Biochemist: The target is zinc finger CCCH domain-containing protein 19 (NERD) from Arabidopsis thaliana.

Target sequence: SDETMEWASKELLDLVVHMRRGDRSFLPMLEVQTLLLAYIKRYNLRDPRRKSQVICDSRLQNLFGKSHVGHFEMLNLLDSHFLK

Starting antibody Fv, with heavy (HC) and light (LC) chains each numbered sequentially: VH: QVQLVESGGGVVQPGRSLRLSCTASGFTFNQYNMHWVRQAPGKGLEWVAAISYDGRDKVYADSVKGRFTISRDNSKNILFLQMDSLRLEDTAVYYCARDDWLRSFDYWGQGTLVTFSS VL: DIQMTQSPSSVSASVGDRVTITCRASKGIISYLAWYQQKPGKAPKLLIYDASSLQSGVPSRFSGSGSGSDFTLTISSLQPEDFATYYCQQTHNMPYTFGGGTKVEHK

Backbone model:
């Protein structure tokens, strides 16, 4: 299905498609980081108590495999979601 | 009351090493990413390095990469900057700053000056 | 790296004037932008975070606006204590780069 010839994991493409209104075209890492930061701001996911962390909603939990993720950690985890 | 106090600056010779410290109080230090920012005399602000809340991740400006090492001791609430192979262009006041994640640097120390003698 | 272009480099103004400072990012940074005030011999002080949110304890005459790449700091009625240098900073991607600064000085 969506694993053939895709540039990103299913989980990352879900985020990209959501933020780009259906567009699944390749994005380089810097632009994916921009979408992720826009997502965090749009859904107000910054942890008000842990000032270094994000509270993952269901989409980000699927993407990162954690209920909380730090800024640096999030960037490191994104790398594995790029398939090509 | 949040407080950041830098120390360890001074007059050194080029090529030597210097270790800066930033002692934090009034907040839960191990919950914040921390940064070093420097300002050459009469110049603007330059970001130098960042370290994650747990100390595992470190990022450096290209101008200092390979020469400077950021670290932290969360049991003592101290942020460090080890500066090796110092150059005249490293002349600056060095500030530590607290990173309020995705917001800004909400608290800064008063800075410590690094200068050179011939 | 994201470059921050700040203008003007200096402003001559009088108490009571409206002062506007602009900052342009070389890449869209959403609203991950802060404004700082710095007086001689002192550390920078945070004024505005998230482009438009006023930091606690900062007078309401300070305001920030903009998103994407173009941002503005406005001082609605300059006070004597506002003569200082102002810096923008992007916090979208490391290195978290600063603008070159704007010195607001007494006319």
């Amino acid at each position: 299905s969506d694993e053939t010839m895709e540039w990103a994991s299913k989980e990352l493409l879900d985020l990209v498609v959501h933020m780009r209104r259906g567009d699944r075209s390749f994005l380089p890492m810097l632009e994916v980081q921009t979408l992720l930061l826009a997502y965090i701001k749009r859904y107000n996911l910054r942890d008000p108590r842990r000032k270094s962390q994000v509270i993952c909603d269901s989409r980000l939990q699927n993407l990162f495999g954690k209920s909380h993720v730090g800024h640096f950690e999030m960037l490191n985890l994104l790398d594995s979601h790029f398939l090509k | 009351q949040v407080q950041l106090v830098e120390s360890g600056g001074g007059v050194v010779q080029p090529g030597r090493s210097l270790r800066l410290s930033c002692t934090a109080s009034g907040f839960t230090f191990n919950q914040y990413n921390m940064h070093w920012v420097r300002q050459a005399p009469g110049k603007g602000l330059e970001w130098v390095a960042a370290i994650s809340y747990d100390g595992r991740d470190k990022v450096y400006a290209d101008s200092v990469k390979g020469r400077f090492t950021i670290s932290r001791d969360n049991s003592k609430n101290i942020l460090f900057l080890q500066m090796d192979s110092l150059r005249l262009e490293d002349t600056a006041v060095y500030y530590c700053a607290r990173d309020d994640w995705l917001r800004s640097f909400d608290y800064w120390g008063q800075g410590t000056l690094v200068t050179f003698s011939s | 790296d994201i470059q921050m272009t700040q203008s003007p480099s200096s402003v001559s103004a009088s108490v009571g004037d409206r002062v506007t400072i602009t900052c342009r990012a070389s890449k869209g940074i959403i609203s991950y932008l802060a404004w700082y005030q710095q007086k001689p011999g002192k550390a920078p002080k945070l004024l505005i975070y998230d482009a438009s949110s006023l930091q606690s304890g900062v007078p309401s005459r300070f305001s920030g606006s903009g998103s994407g790449s173009d941002f503005t700091l406005t001082i609605s009625s300059l006070q004597p204590e506002d003569f200082a240098t102002y810096y923008c900073q992007q916090t979208h991607n490391m290195p978290y780069t600063f603008g070159g600064g704007t010195k607001v000085e007494h006319k």

Structural biologist: The structures and binding outcomes are all predictions, with no experimental measurements behind them.

Biochemist: With the starting design as our reference, what is the expected outcome of HC N33M?

Structural biologist: Probably greatly diminished binding. The asparagine in CDR-H1 rests against target F72. With methionine, the antibody cannot be placed reliably, so I can only infer that the longer side chain fits poorly there. The reference stays.

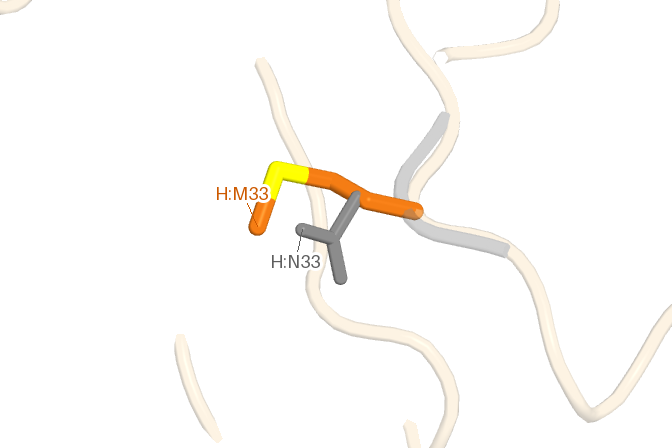
HC N33M, with the old binder overlaid on the new pose, the old side chain gray and the new orange; target residues, blue in close-ups, are too distant to appear. Each close-up shows one of several predicted models, with close polar atoms joined by dashes; only those that persist from model to model count as bonds in the text.

Biochemist: True or false: the LC Y32H variant is predicted to bind less tightly than the reference.

Structural biologist: True, far less tightly. This CDR-L1 tyrosine lies against target L37 and hydrogen-bonds to its backbone. Histidine yields no trustworthy pose and is dropped. Its smaller, more polar ring may cover that leucine poorly.

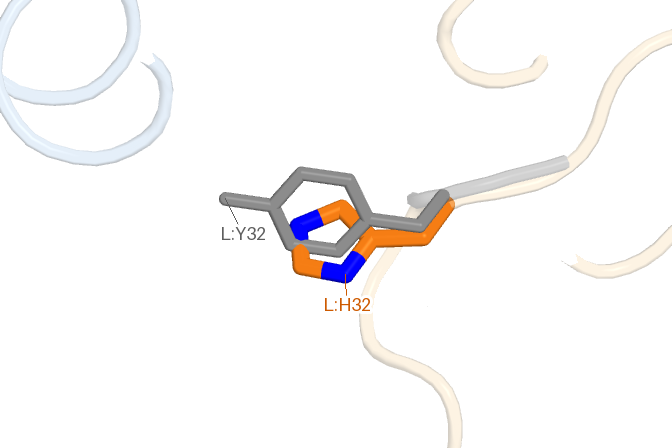
LC Y32H, with the old binder overlaid on the new pose and no target residue near enough to draw.

Biochemist: Does LC Y32I retain, exceed or fall short of the reference's predicted binding?

Structural biologist: It exceeds it by a wide margin. Isoleucine gives up the tyrosine's hydrogen bond but packs against both L37 and K41 on the target helix. A branched hydrocarbon plausibly suits the leucine and the lysine's nonpolar stem. Elsewhere, HC D100 gains a salt bridge to target R46, while LC Y96 loses its hydrogen bond to target H71. This variant becomes the reference.

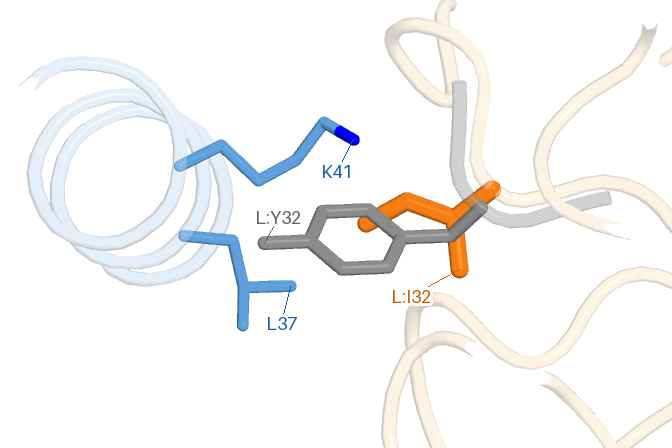
LC Y32I with target L37 and K41.

Biochemist: Is HC L102T/LC D50E expected to be worse at binding than this reference?

Structural biologist: Yes, much worse. Threonine in CDR-H3 touches target R46, as leucine does. In CDR-L2, the aspartate forms a salt bridge with target K41, whereas the longer glutamate pairs with R46 while still contacting K41. The antibody also sits differently, and neither substitution can be blamed alone. Neither is kept.

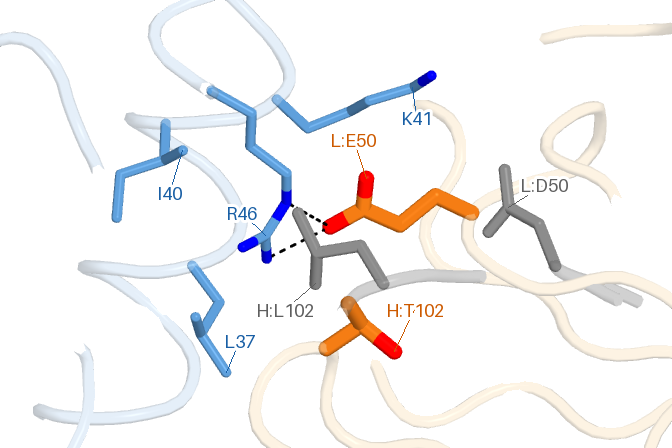
HC L102T/LC D50E with target L37, I40, K41 and R46.

Biochemist: How does HC Q31T/Y53S alter recognition of the target?

Structural biologist: Predicted recognition is about unchanged. In CDR-H1, threonine preserves glutamine's contacts with target R50 and S52 and adds backbone-to-backbone hydrogen bonds with K51 and S52. In CDR-H2, serine replaces tyrosine's packing against target S52 and Q53 with a hydrogen bond to S52. Gains and losses may cancel, and the reference stands.

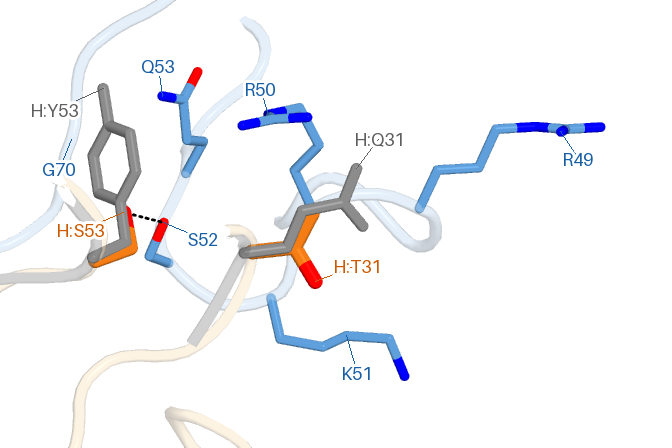
HC Q31T/Y53S with target R49 through Q53 and G70.

Biochemist: What binding outcome is expected for HC L102Y?

Structural biologist: Probably diminished binding. Leucine contacts target R46 alone, while tyrosine also reaches K41 and hydrogen-bonds to the backbone of L37 and K41. However, HC D100 loses its salt bridge and hydrogen bond to target R46, and HC V59 leaves target F72. Accommodating the ring may cost more than its contacts repay, so leucine stays.

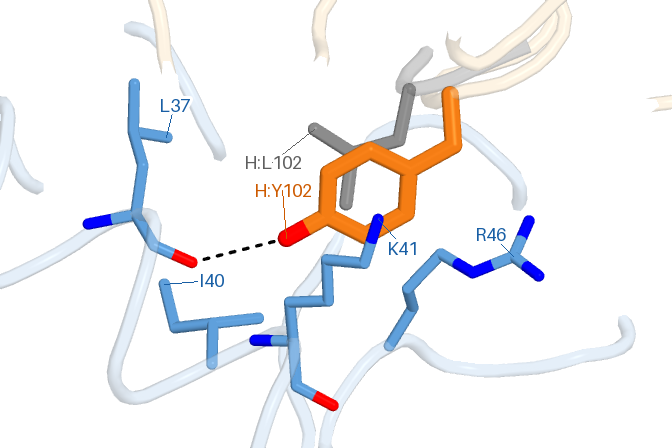
HC L102Y with target L37, I40, K41 and R46.

Biochemist: True or false: HC L102A/LC N93T is predicted to bind less tightly than the reference.

Structural biologist: False; it is predicted to bind more tightly. Alanine lets go of target R46 and only grazes H71. Threonine in CDR-L3 keeps asparagine's contact with target L30 but loses the hydrogen bond to Q33. HC W101 gains packing against target K51 and S52, plus a backbone hydrogen bond with K51, although HC D100 loses its bonds to target R46.

A smaller neighbour may let the tryptophan settle against that loop, but the two substitutions' effects cannot be separated. Both enter the reference.

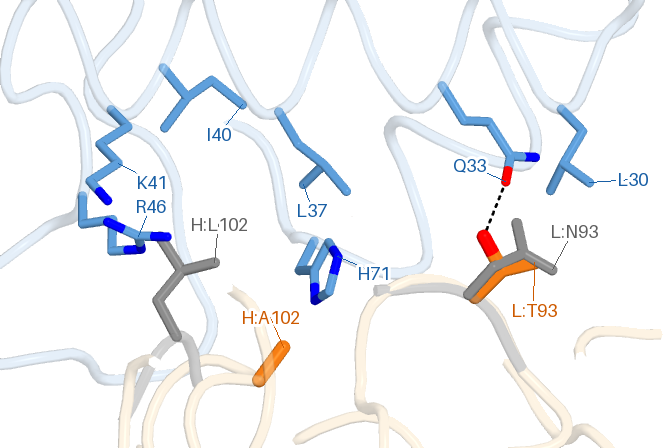
HC L102A/LC N93T with target residues including L30, Q33, R46 and H71.

Biochemist: Does LC H92Y match, exceed or fall short of that reference in modelled binding?

Structural biologist: It falls far short. The CDR-L3 histidine hydrogen-bonds to target T34 and sits against T34 and L37. Tyrosine instead meets target A38 in an altered binding pose, suggesting that its ring is too large for the original site. It is not kept.

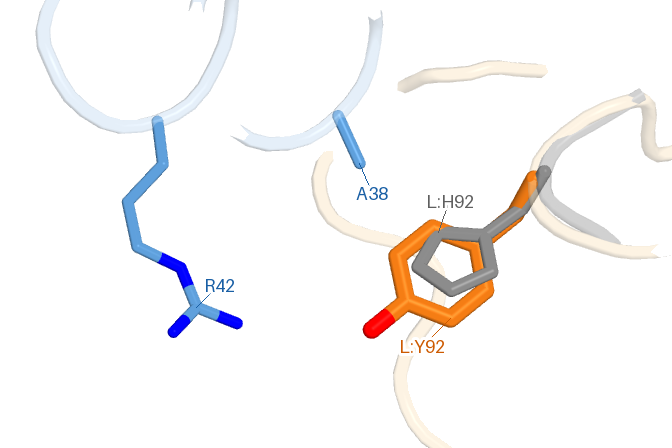
LC H92Y with target A38 and R42, the old binder overlaid on the new pose.

Biochemist: Is HC Q31Y predicted to be worse at binding than the reference?

Structural biologist: No, they're comparable. Tyrosine keeps glutamine's contact with target R50 and the backbone hydrogen bonds with K51 and S52. It adds packing and a hydrogen bond to target R49, while LC I30 loses touch with target L37. The backbone may matter more than the side chain at this position. The reference keeps glutamine.

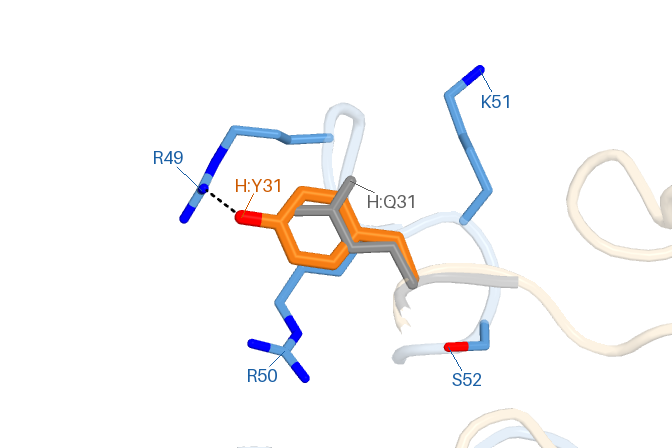
HC Q31Y with target R49, R50, K51 and S52.

Biochemist: How does LC H92I change the way the antibody recognises the target?

Structural biologist: Modelled recognition is essentially unchanged. Isoleucine preserves histidine's packing against target T34 and L37, but its side chain cannot hydrogen-bond. Elsewhere, HC W101 gains a backbone hydrogen bond to target R46 and LC D50 a salt bridge to target K41, while LC I30 slips off target T34 and L37. It looks like an even trade, and the reference holds.

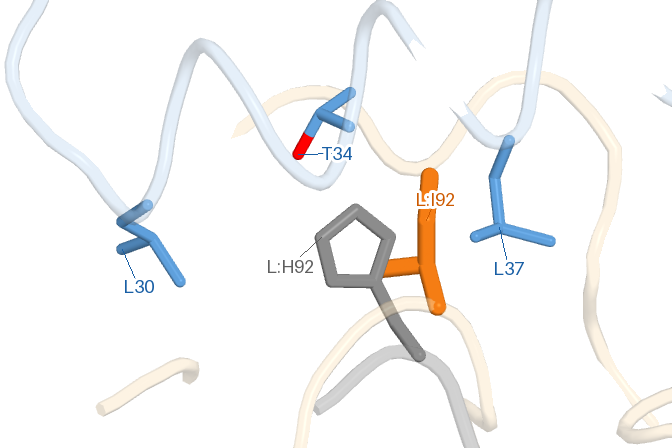
LC H92I with target L30, T34 and L37.

Biochemist: What is the expected outcome of LC H92N?

Structural biologist: Probably slightly improved binding. Asparagine keeps histidine's hydrogen bond and packing at target T34 but releases L37. HC W101 now reaches that leucine and gains a backbone hydrogen bond to target R46. A compact amide may satisfy the threonine while leaving more room nearby. This substitution joins the reference.

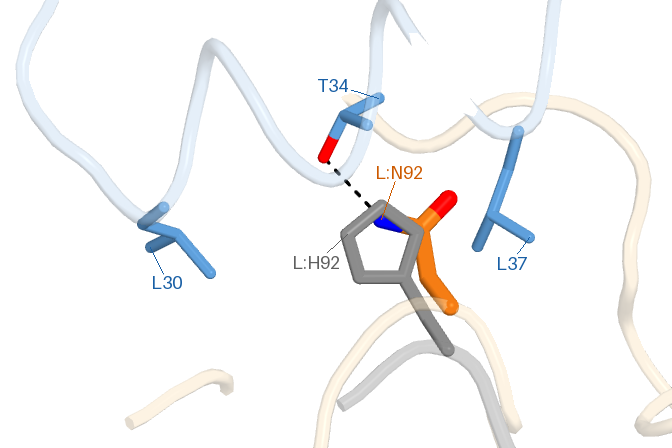
LC H92N with target L30, T34 and L37.

Biochemist: True or false: HC Y32E/LC S31Q is expected to bind less tightly than the reference.

Structural biologist: True. Glutamate in CDR-H1 lies against target K51, as tyrosine does, and hydrogen-bonds to its backbone, but forms no salt bridge. Glutamine in CDR-L1 keeps serine's backbone hydrogen bond to target K41. Meanwhile, HC Q31 loses its backbone pairing with target K51 and S52, and positively charged HC R98 comes near that lysine. Those shifts could explain the decline, though neither substitution is isolated. Both are set aside.

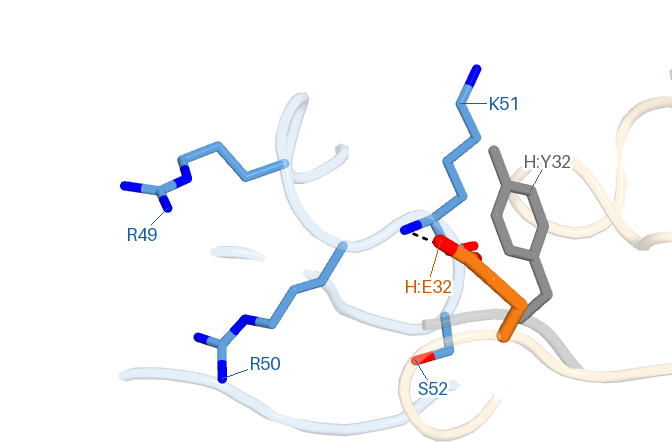
HC Y32E with target R49, R50, K51 and S52.

Biochemist: Does HC S52L/Y53T retain, exceed or fall short of the reference's computed binding?

Structural biologist: It falls a long way short. In the reference's CDR-H2, serine touches target F72, while tyrosine lies against target S52 and Q53 and hydrogen-bonds to Q53. The variant docks differently, with leucine against target M29 and L30 and threonine lacking a consistent partner. Crowding beside F72, loss of the ring, or both could be responsible. The reference is unchanged.

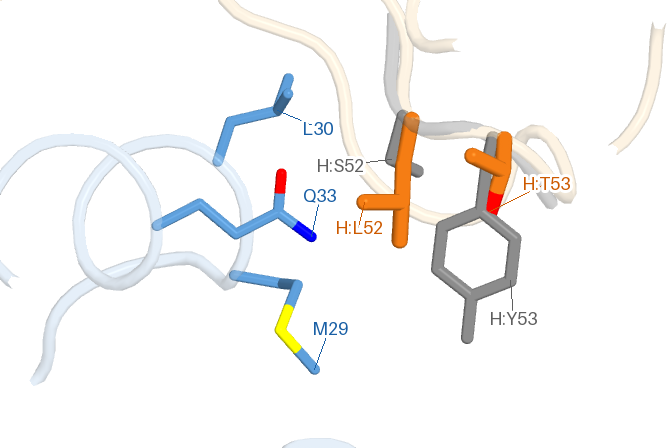
HC S52L/Y53T with target M29, L30 and Q33, the old binder overlaid on the new pose.

Biochemist: Is HC R103W worse than the reference in predicted binding?

Structural biologist: Yes, worse. This CDR-H3 arginine rests against target R46, close to the like charges of R46 and K51. Tryptophan removes that apparent repulsion and packs against target K41 and R46. Yet hydrogen bonds from HC Y53 to target Q53 and from HC W101 to target R46 disappear, so the bulky ring may unsettle other contacts. Arginine stays.

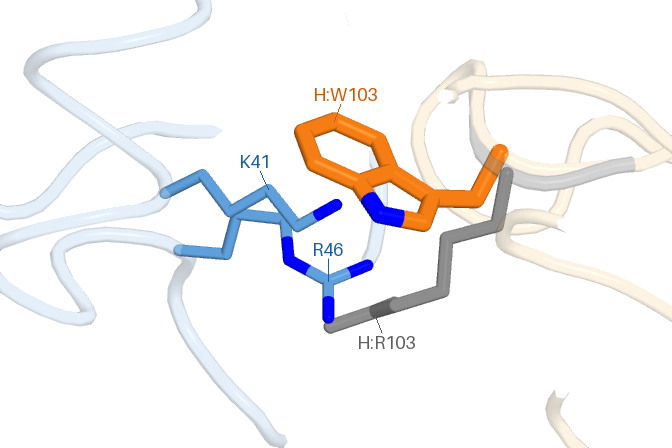
HC R103W with target K41 and R46.

Biochemist: Which design ranks highest overall?

Structural biologist: The one carrying HC L102A and LC Y32I/H92N/N93T. It is predicted to bind far better than the start, and its interface is modelled with confidence.

Its sequence: VH: QVQLVESGGGVVQPGRSLRLSCTASGFTFNQYNMHWVRQAPGKGLEWVAAISYDGRDKVYADSVKGRFTISRDNSKNILFLQMDSLRLEDTAVYYCARDDWARSFDYWGQGTLVTFSS VL: DIQMTQSPSSVSASVGDRVTITCRASKGIISILAWYQQKPGKAPKLLIYDASSLQSGVPSRFSGSGSGSDFTLTISSLQPEDFATYYCQQTNTMPYTFGGGTKVEHK

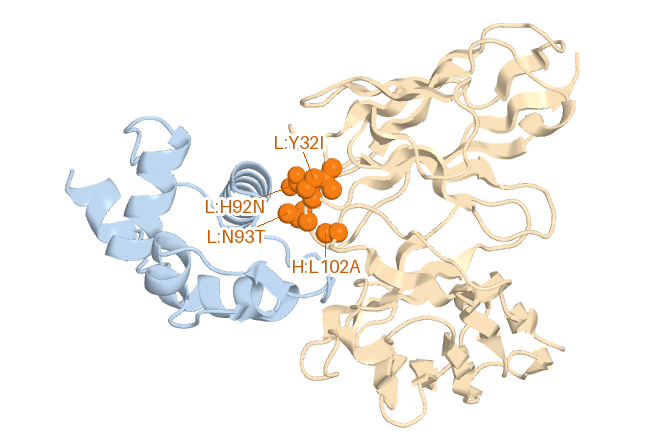
The whole final complex, with the target pale blue, the binder pale orange and side chains that differ from the start as orange spheres.

Biochemist: What does this target want from a binder?

Structural biologist: The predictions favor an interface centred on HC W101, whose large aromatic side chain lies among target L37, I40, R46, K51 through V54, and H71. The target's basic loop is held by the backbone of HC Q31 and a salt bridge from HC D100 to target K51. HC N33, A50, S52 and D57 and LC M94 surround target F72. For positions never varied, including HC W101, the evidence is contacts alone.

Along the target helix from L30 to K41, they favor a branched hydrophobic residue at LC 32 and, slightly, a compact hydrogen-bonding one at LC 92. Alanine at HC 102 and threonine at LC 93 are favored as a pair, while HC 31 tolerates different side chains.

They disfavor methionine at HC 33, histidine at LC 32, and large aromatics at LC 92, HC 102 and HC 103, as well as the pairs HC S52L/Y53T, HC L102T/LC D50E and HC Y32E/LC S31Q. Extra contacts at one position need to be weighed against what the rest of the interface gives up.